Student: A loop glutamine of KhpA, an RNA-binding protein from Bacilli, sits against a cluster of aromatic side chains in this antibody Fv. What else makes up the interface?

The target: MQKDVKELVLTIVKPLVTQPDEVSLELIEGEEFMEYHLKVAEGDIGRIIGRQGRIIQAIRTVVYFVPVEGKKVRLLVDQ

The starting Fv: VH: QVQLVQSGAEVKKPGASVKVSCKAFGYTFTSYNIHWVRQAPGQGLEWVGWIIPRNGDTNYAQKFQGRVTMTRDTSISTAYMELSRLRSDDTAVYYCARFDFNFPHLDIWGQGTMVTVSS VL: DIQMTQSPSSVSASVGDRVTIACRASESIVKFLNWYQQRPGKAPQLLIYAADTLQSGVPSRFSGSGSGTDFTLTINSLQPEDFATYYCQQNFGDTATFGGGTKLEIK

Tutor: That is target Gln52, held by heavy His35, Trp50, Phe99 and Phe101. The site also includes loop Arg51, helical Gln57 and Arg60, and a strand from Arg74 to Val77. Numbering is sequential along each chain. All structures and binding verdicts here are computed, not measured. Each candidate is compared with the reference, the best design so far.

Student: Light Asp94, in CDR-L3, forms a salt bridge with target Arg51. Does Asp94→Glu improve binding, or is it a liability?

Tutor: Neither; it's predicted to be neutral. Glutamate packs against and pairs with target Arg51 and Arg54, without evident benefit.

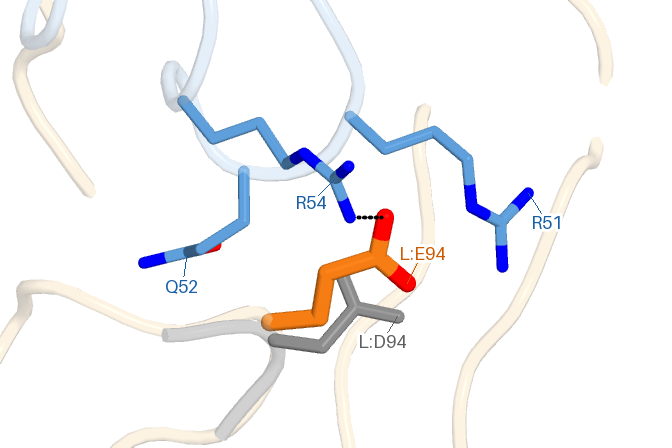
Light Asp94→Glu, old side chain gray and new orange, with target Arg51, Gln52 and Arg54 in blue. These views use one predicted model apiece and draw its polar contacts as dashes; a bond that most other predictions lack is treated as absent in the text.

Student: Heavy Phe99, in CDR-H3, rests against target Gln52. Is Phe99→His a gain-of-binding swap?

Tutor: No, it loses predicted binding. No reliable pose emerges; the glutamine may prefer a larger, less polar ring.

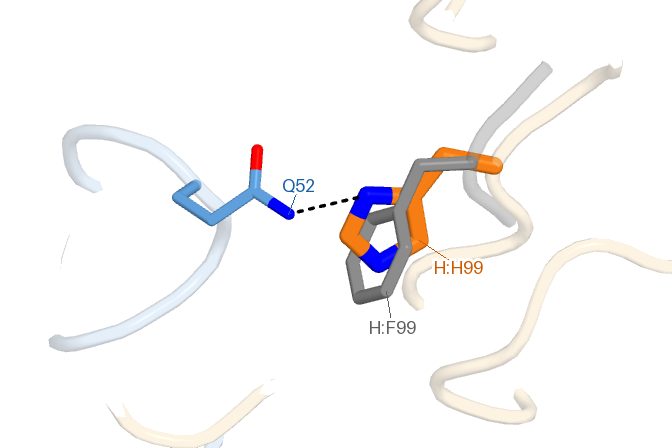
Heavy Phe99→His with target Gln52.

Student: Heavy Asn102, in CDR-H3, hydrogen-bonds to target Arg60 and the Val77 backbone, and touches Leu76. Does Asn102→Ser tighten or loosen binding?

Tutor: It loosens it greatly, by the look of the prediction. Placement becomes uncertain, perhaps because serine cannot bridge helix and strand.

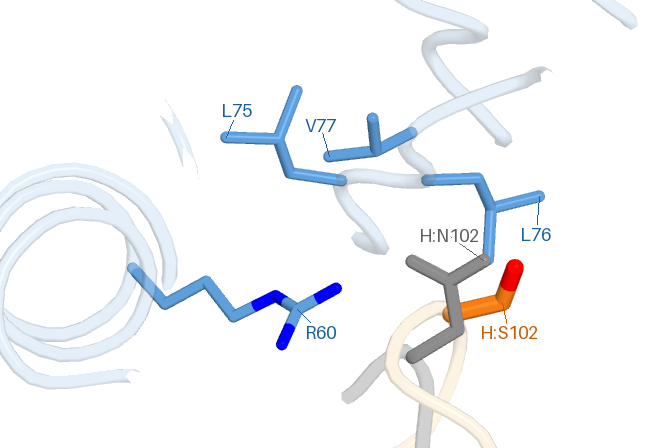
Heavy Asn102→Ser with target Arg60, Leu76 and Val77.

Student: Heavy Ile52, in CDR-H2, has no consistent target contact. Before I order Ile52→Val, does it hurt binding?

Tutor: No, it's essentially neutral in the model. Valine makes no lasting contact either, so trimming probably costs little.

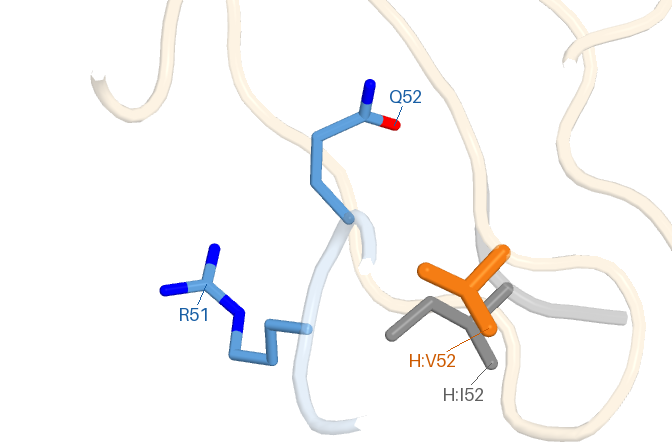
Heavy Ile52→Val with target Arg51 and Gln52.

Student: Heavy Arg54, in the same loop, also lacks a steady partner. Is Arg54→His likely to hurt?

Tutor: Yes, it's predicted to hurt. The complex has no dependable pose, which the contacts don't explain.

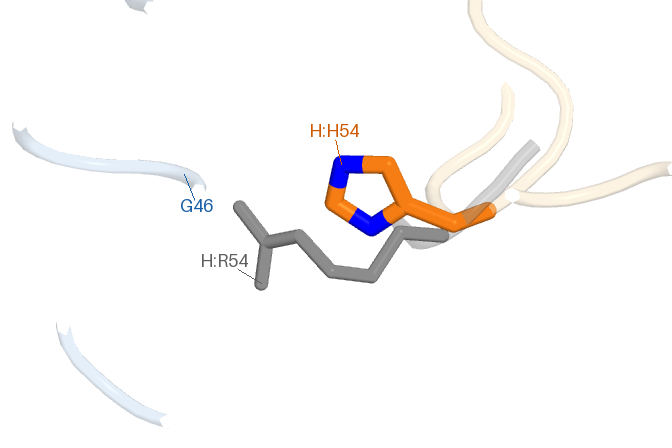
Heavy Arg54→His with target Gly46.

Student: Heavy Asn102 links target Arg60 to the strand. Is Asn102→Ile an improvement or a liability?

Tutor: A severe predicted liability, with no convincing docking. Isoleucine's side chain cannot hydrogen-bond, so, taken with serine, this suggests that both reach and polarity matter.

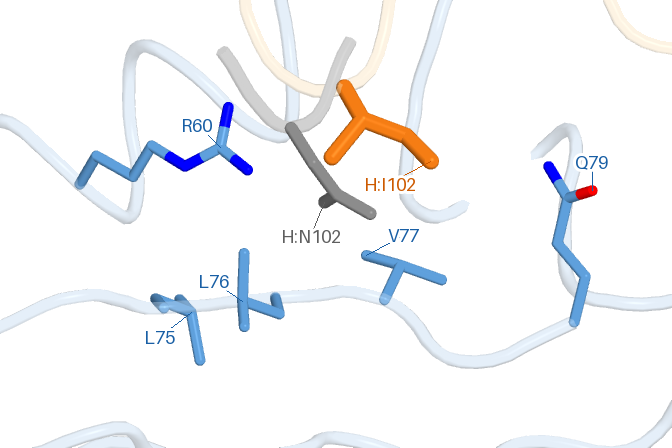
Heavy Asn102→Ile with target Arg60, Leu76 and Val77.

Student: Heavy Pro104, in CDR-H3, leans on target Gln57. Does Pro104→Asn count as a gain?

Tutor: No, predicted binding is about level. Asparagine keeps the packing and hydrogen-bonds to that glutamine, perhaps just offsetting the loss of proline's rigidity.

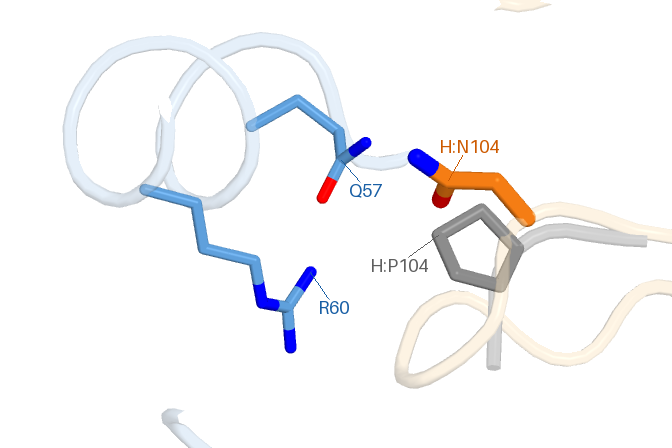
Heavy Pro104→Asn with target Gln57 and Arg60.

Student: Heavy Phe103 lies against target Arg74 and Leu76. With Phe103→His, is binding tightened or loosened?

Tutor: Seemingly neither, as modelled. Histidine only grazes target Leu76, but light Thr53 hydrogen-bonds to target Arg74 and light Asp94 packs and pairs with target Arg54, possibly compensating.

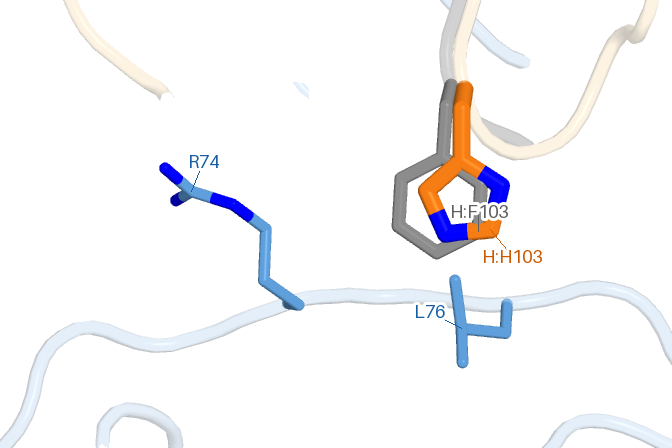
Heavy Phe103→His with target Arg74 and Leu76.

Student: Light Gly93, in CDR-L3, brushes target Gln52 and Arg54. Before Gly93→Pro goes on the order sheet, does it hurt?

Tutor: No, it's computed as essentially neutral. Proline brushes the same residues, while light Asp94 shifts its salt bridge from target Arg51 to Arg54, apparently an even trade.

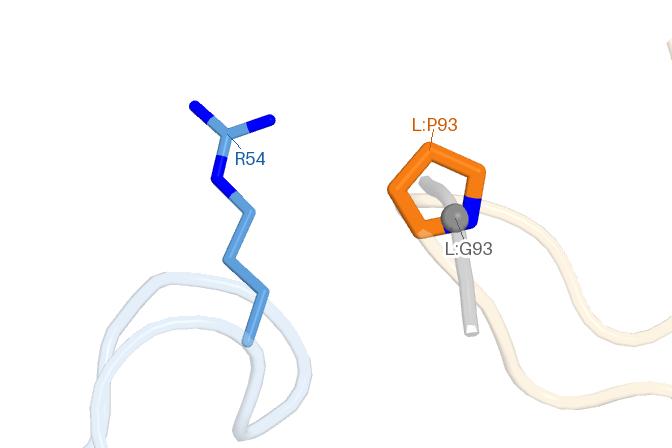
Light Gly93→Pro with target Arg54.

Student: Is heavy Phe99→Thr, replacing the ring against target Gln52, likely to hurt?

Tutor: Yes, weaker binding is expected. The pose is unresolved, and a small polar side chain probably cannot replace that broad packing surface.

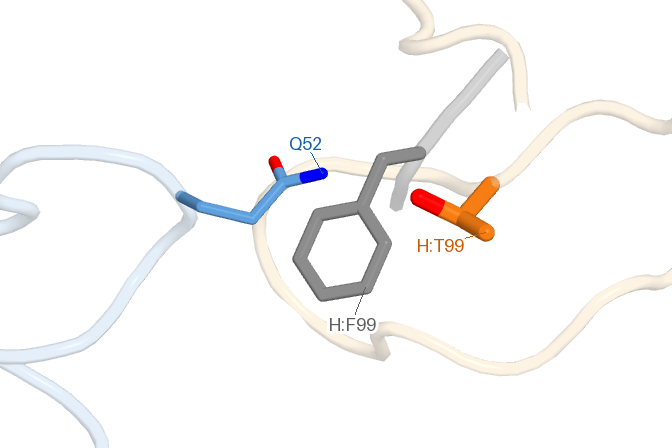
Heavy Phe99→Thr with target Gln52.

Student: Heavy Ile52 has no stable hold on the target. Does Ile52→Glu improve binding, or is it a liability?

Tutor: It improves predicted binding and becomes the reference. Glutamate skims target Gly50, Arg51 and Gln52, and light Asp94 gains packing against target Arg54. Negative charge plausibly suits this arginine-rich loop, though the glutamate forms no salt bridge.

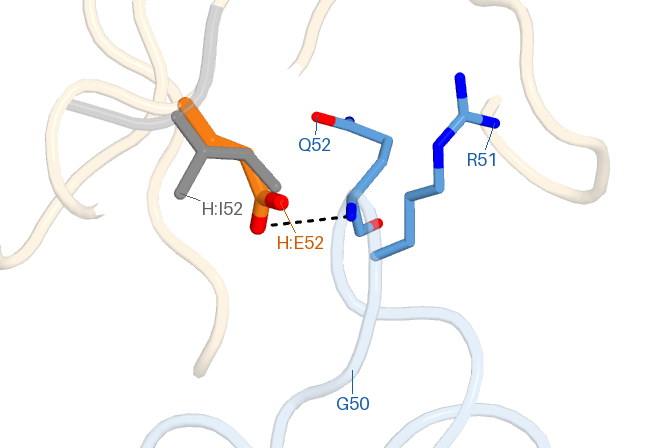
Heavy Ile52→Glu with target Gly50, Arg51 and Gln52.

Student: Here heavy Asn102 keeps its hydrogen bonds and packs against target Leu76 and Val77. Is Asn102→Ser a gain on this reference?

Tutor: No, predicted binding again falls sharply. No trustworthy pose appears, reinforcing the idea that the amide anchors CDR-H3.

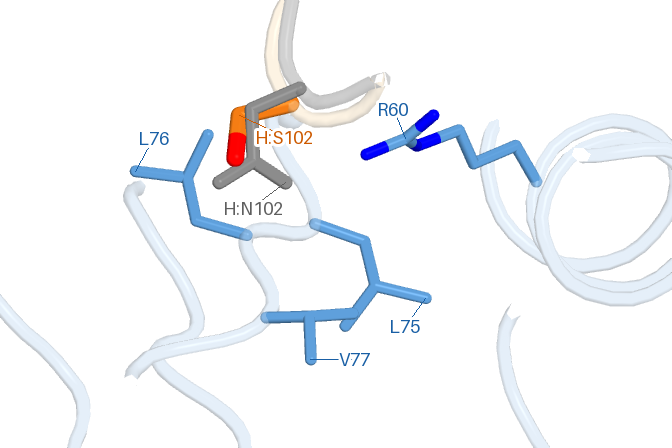
Heavy Asn102→Ser with target Arg60, Leu76 and Val77.

Student: Heavy Glu52 skims the target loop, heavy Arg54 grazes target Gly46, and heavy Phe99 meets target Gln52. Heavy Phe101 covers target Ile49, Gln52 and Gly53, its backbone bonding to Arg60. Do heavy Glu52→Trp, Arg54→Ser, Phe99→Asp and Phe101→Thr together tighten or loosen binding?

Tutor: They loosen it greatly in the prediction, leaving no settled pose. Losing both phenyl rings is a plausible cause, but no swap is isolated.

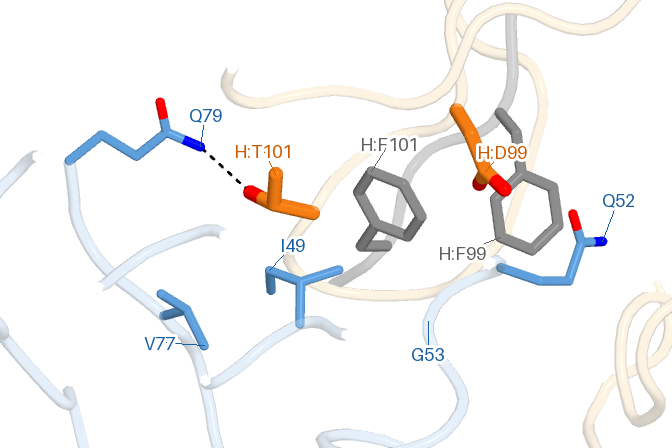
Heavy Phe101→Thr and Phe99→Asp with target Ile49, Gln52 and Gly53.

Student: Before I order heavy Glu52→Pro alone, replacing that faint touch on target Gly50 through Gln52, does it hurt?

Tutor: Yes, modelled binding suffers badly. Proline makes no steady contact. Target Gln52 loses its hydrogen bond from heavy Asn33 and its packing with heavy Phe101, and light Asp94 loses its bridge to target Arg51. Proline may distort CDR-H2 and displace its neighbours.

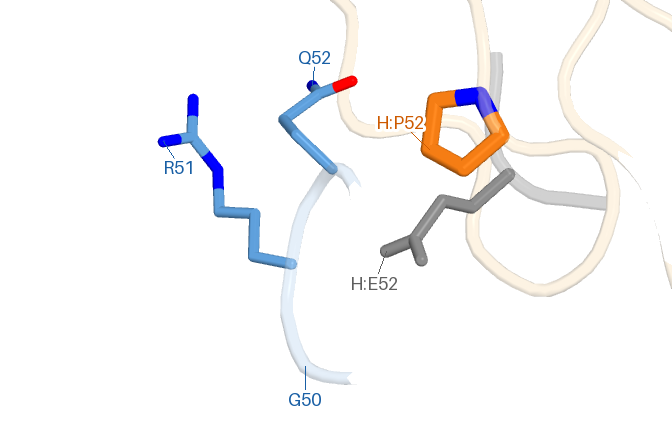
Heavy Glu52→Pro with target Gly50, Arg51 and Gln52.

Student: Take heavy Glu52→Val, Phe99→Leu and Phe101→Gln, all around target Gln52, plus light Phe32→Tyr, where CDR-L1 meets target Gln57. Is that likely to hurt?

Tutor: Yes, it's expected to hurt greatly. The binder finds no clear placement. Stripping aromatics from around target Gln52 may be responsible, though the swaps cannot be separated.

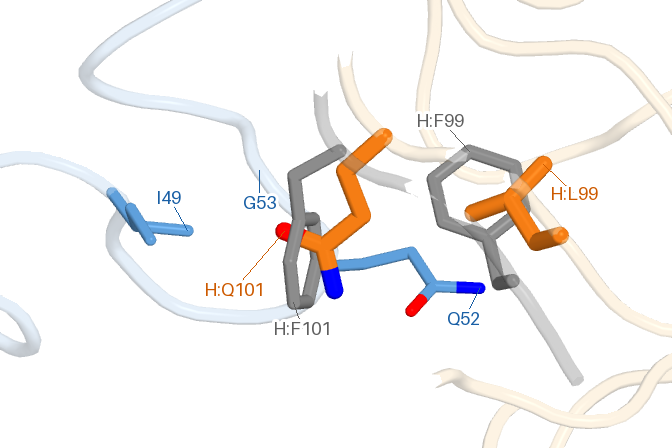
Heavy Phe101→Gln and Phe99→Leu with target Ile49, Gln52 and Gly53.

Student: Heavy Asn33, in CDR-H1, hydrogen-bonds to target Gln52, while heavy Arg54, Phe99 and Pro104 touch target Gly46, Gln52 and Gln57 respectively. Is combining Asn33→Thr, Arg54→Phe, Phe99→Asn and Pro104→Ser an improvement or a liability?

Tutor: A large predicted liability, with no credible pose. Disrupting target Gln52's partners is again a reasonable suspicion, without singling out one swap.

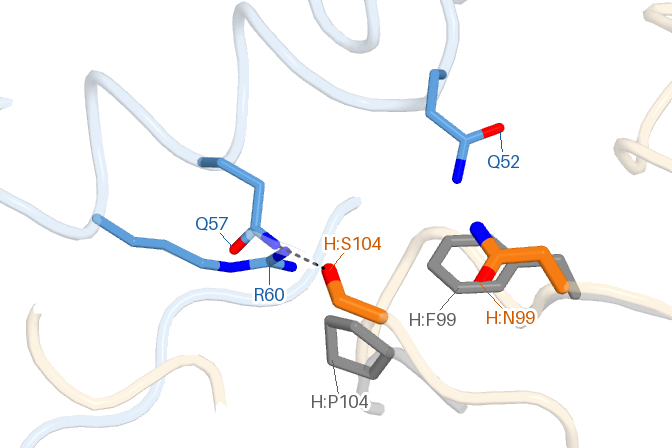
Heavy Pro104→Ser and Phe99→Asn with target Gln52, Gln57 and Arg60.

Student: Heavy Asn59, in CDR-H2, grazes target Arg51, heavy His105 has no regular contact, and heavy Pro104 and light Phe32 press on target Gln57. Do heavy Asn59→Leu, Pro104→Asp and His105→Tyr with light Phe32→Tyr make a gain-of-binding candidate?

Tutor: Yes, it gains predicted binding and becomes the reference. Heavy Asp104 hydrogen-bonds to target Gln57, as does the light Asn91 backbone, while light Tyr32 keeps the packing. Heavy Leu59 still only grazes, and heavy Tyr105 has no steady partner. Heavy Arg54 and the heavy Ser31 backbone gain hydrogen bonds to target Gln79. The richer polar network probably helps, but credit belongs to the set.

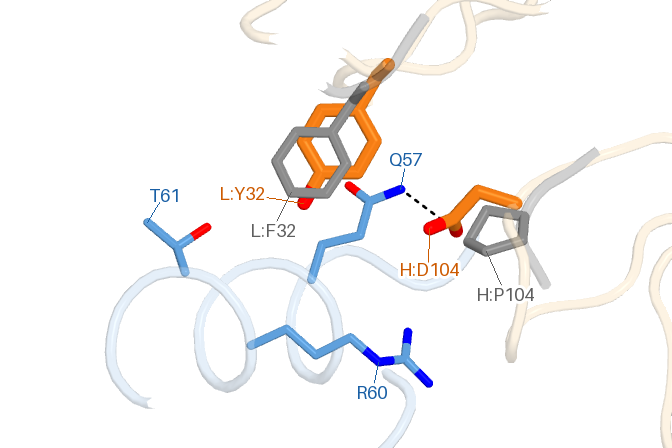
Light Phe32→Tyr and heavy Pro104→Asp with target Gln57, Arg60 and Thr61.

Student: Light Asp94 now forms salt bridges with target Arg51 and Arg54, packing against the latter. With Asp94→Glu here, is binding tightened or loosened?

Tutor: Tightened, by the look of the model, so the swap is kept. Glutamate packs against both arginines but bridges only to target Arg51, and the light Gly93 backbone gains a hydrogen bond to target Gln57. Since this swap is neutral in the starting design, the extra length seems useful only in the altered surroundings.

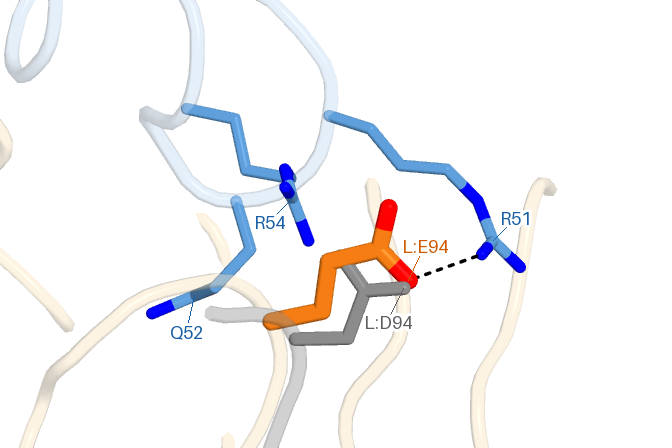
Light Asp94→Glu with target Arg51, Gln52 and Arg54.

Student: Which design is best overall?

Tutor: That candidate, predicted to bind far better than the start. It carries heavy Ile52→Glu, Asn59→Leu, Pro104→Asp and His105→Tyr, with light Phe32→Tyr and Asp94→Glu.

Its sequence: VH: QVQLVQSGAEVKKPGASVKVSCKAFGYTFTSYNIHWVRQAPGQGLEWVGWIEPRNGDTLYAQKFQGRVTMTRDTSISTAYMELSRLRSDDTAVYYCARFDFNFDYLDIWGQGTMVTVSS VL: DIQMTQSPSSVSASVGDRVTIACRASESIVKYLNWYQQRPGKAPQLLIYAADTLQSGVPSRFSGSGSGTDFTLTINSLQPEDFATYYCQQNFGETATFGGGTKLEIK

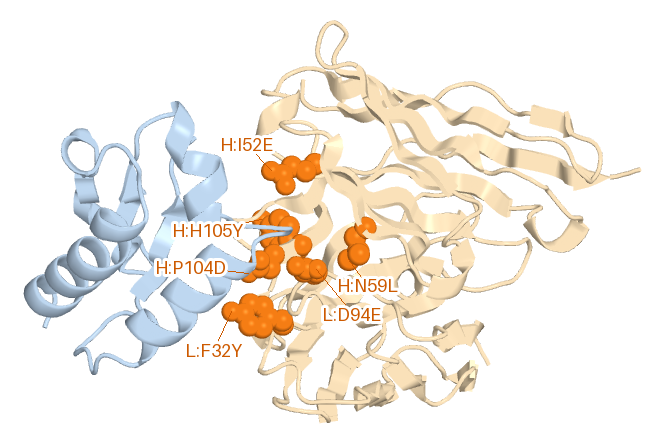
The final complex, target pale blue and binder pale orange, with side chains that differ from the start as orange spheres.

Student: So what does this target want from a binder?

Tutor: The predictions favor enclosing target Gln52 with aromatic heavy Trp50, Phe99 and Phe101, plus hydrogen bonds from heavy Asn33 and His35. They favor asparagine at heavy 102, tying target Arg60 to the strand, while neighbouring heavy Phe103 tolerates histidine.

They also favor acids near the target's arginines. In the final model, heavy Asp57 and light Glu94 pair with target Arg51, heavy Glu52 lies by that loop, and heavy Asp104 pairs with target Arg60. Target Gln57 takes an aromatic at light 32 and hydrogen bonds from both chains.

They argue against serine or isoleucine at heavy 102, smaller polar residues at heavy 99, proline at heavy 52 and histidine at heavy 54. Those last positions show that a residue with little direct contact is not necessarily free to change.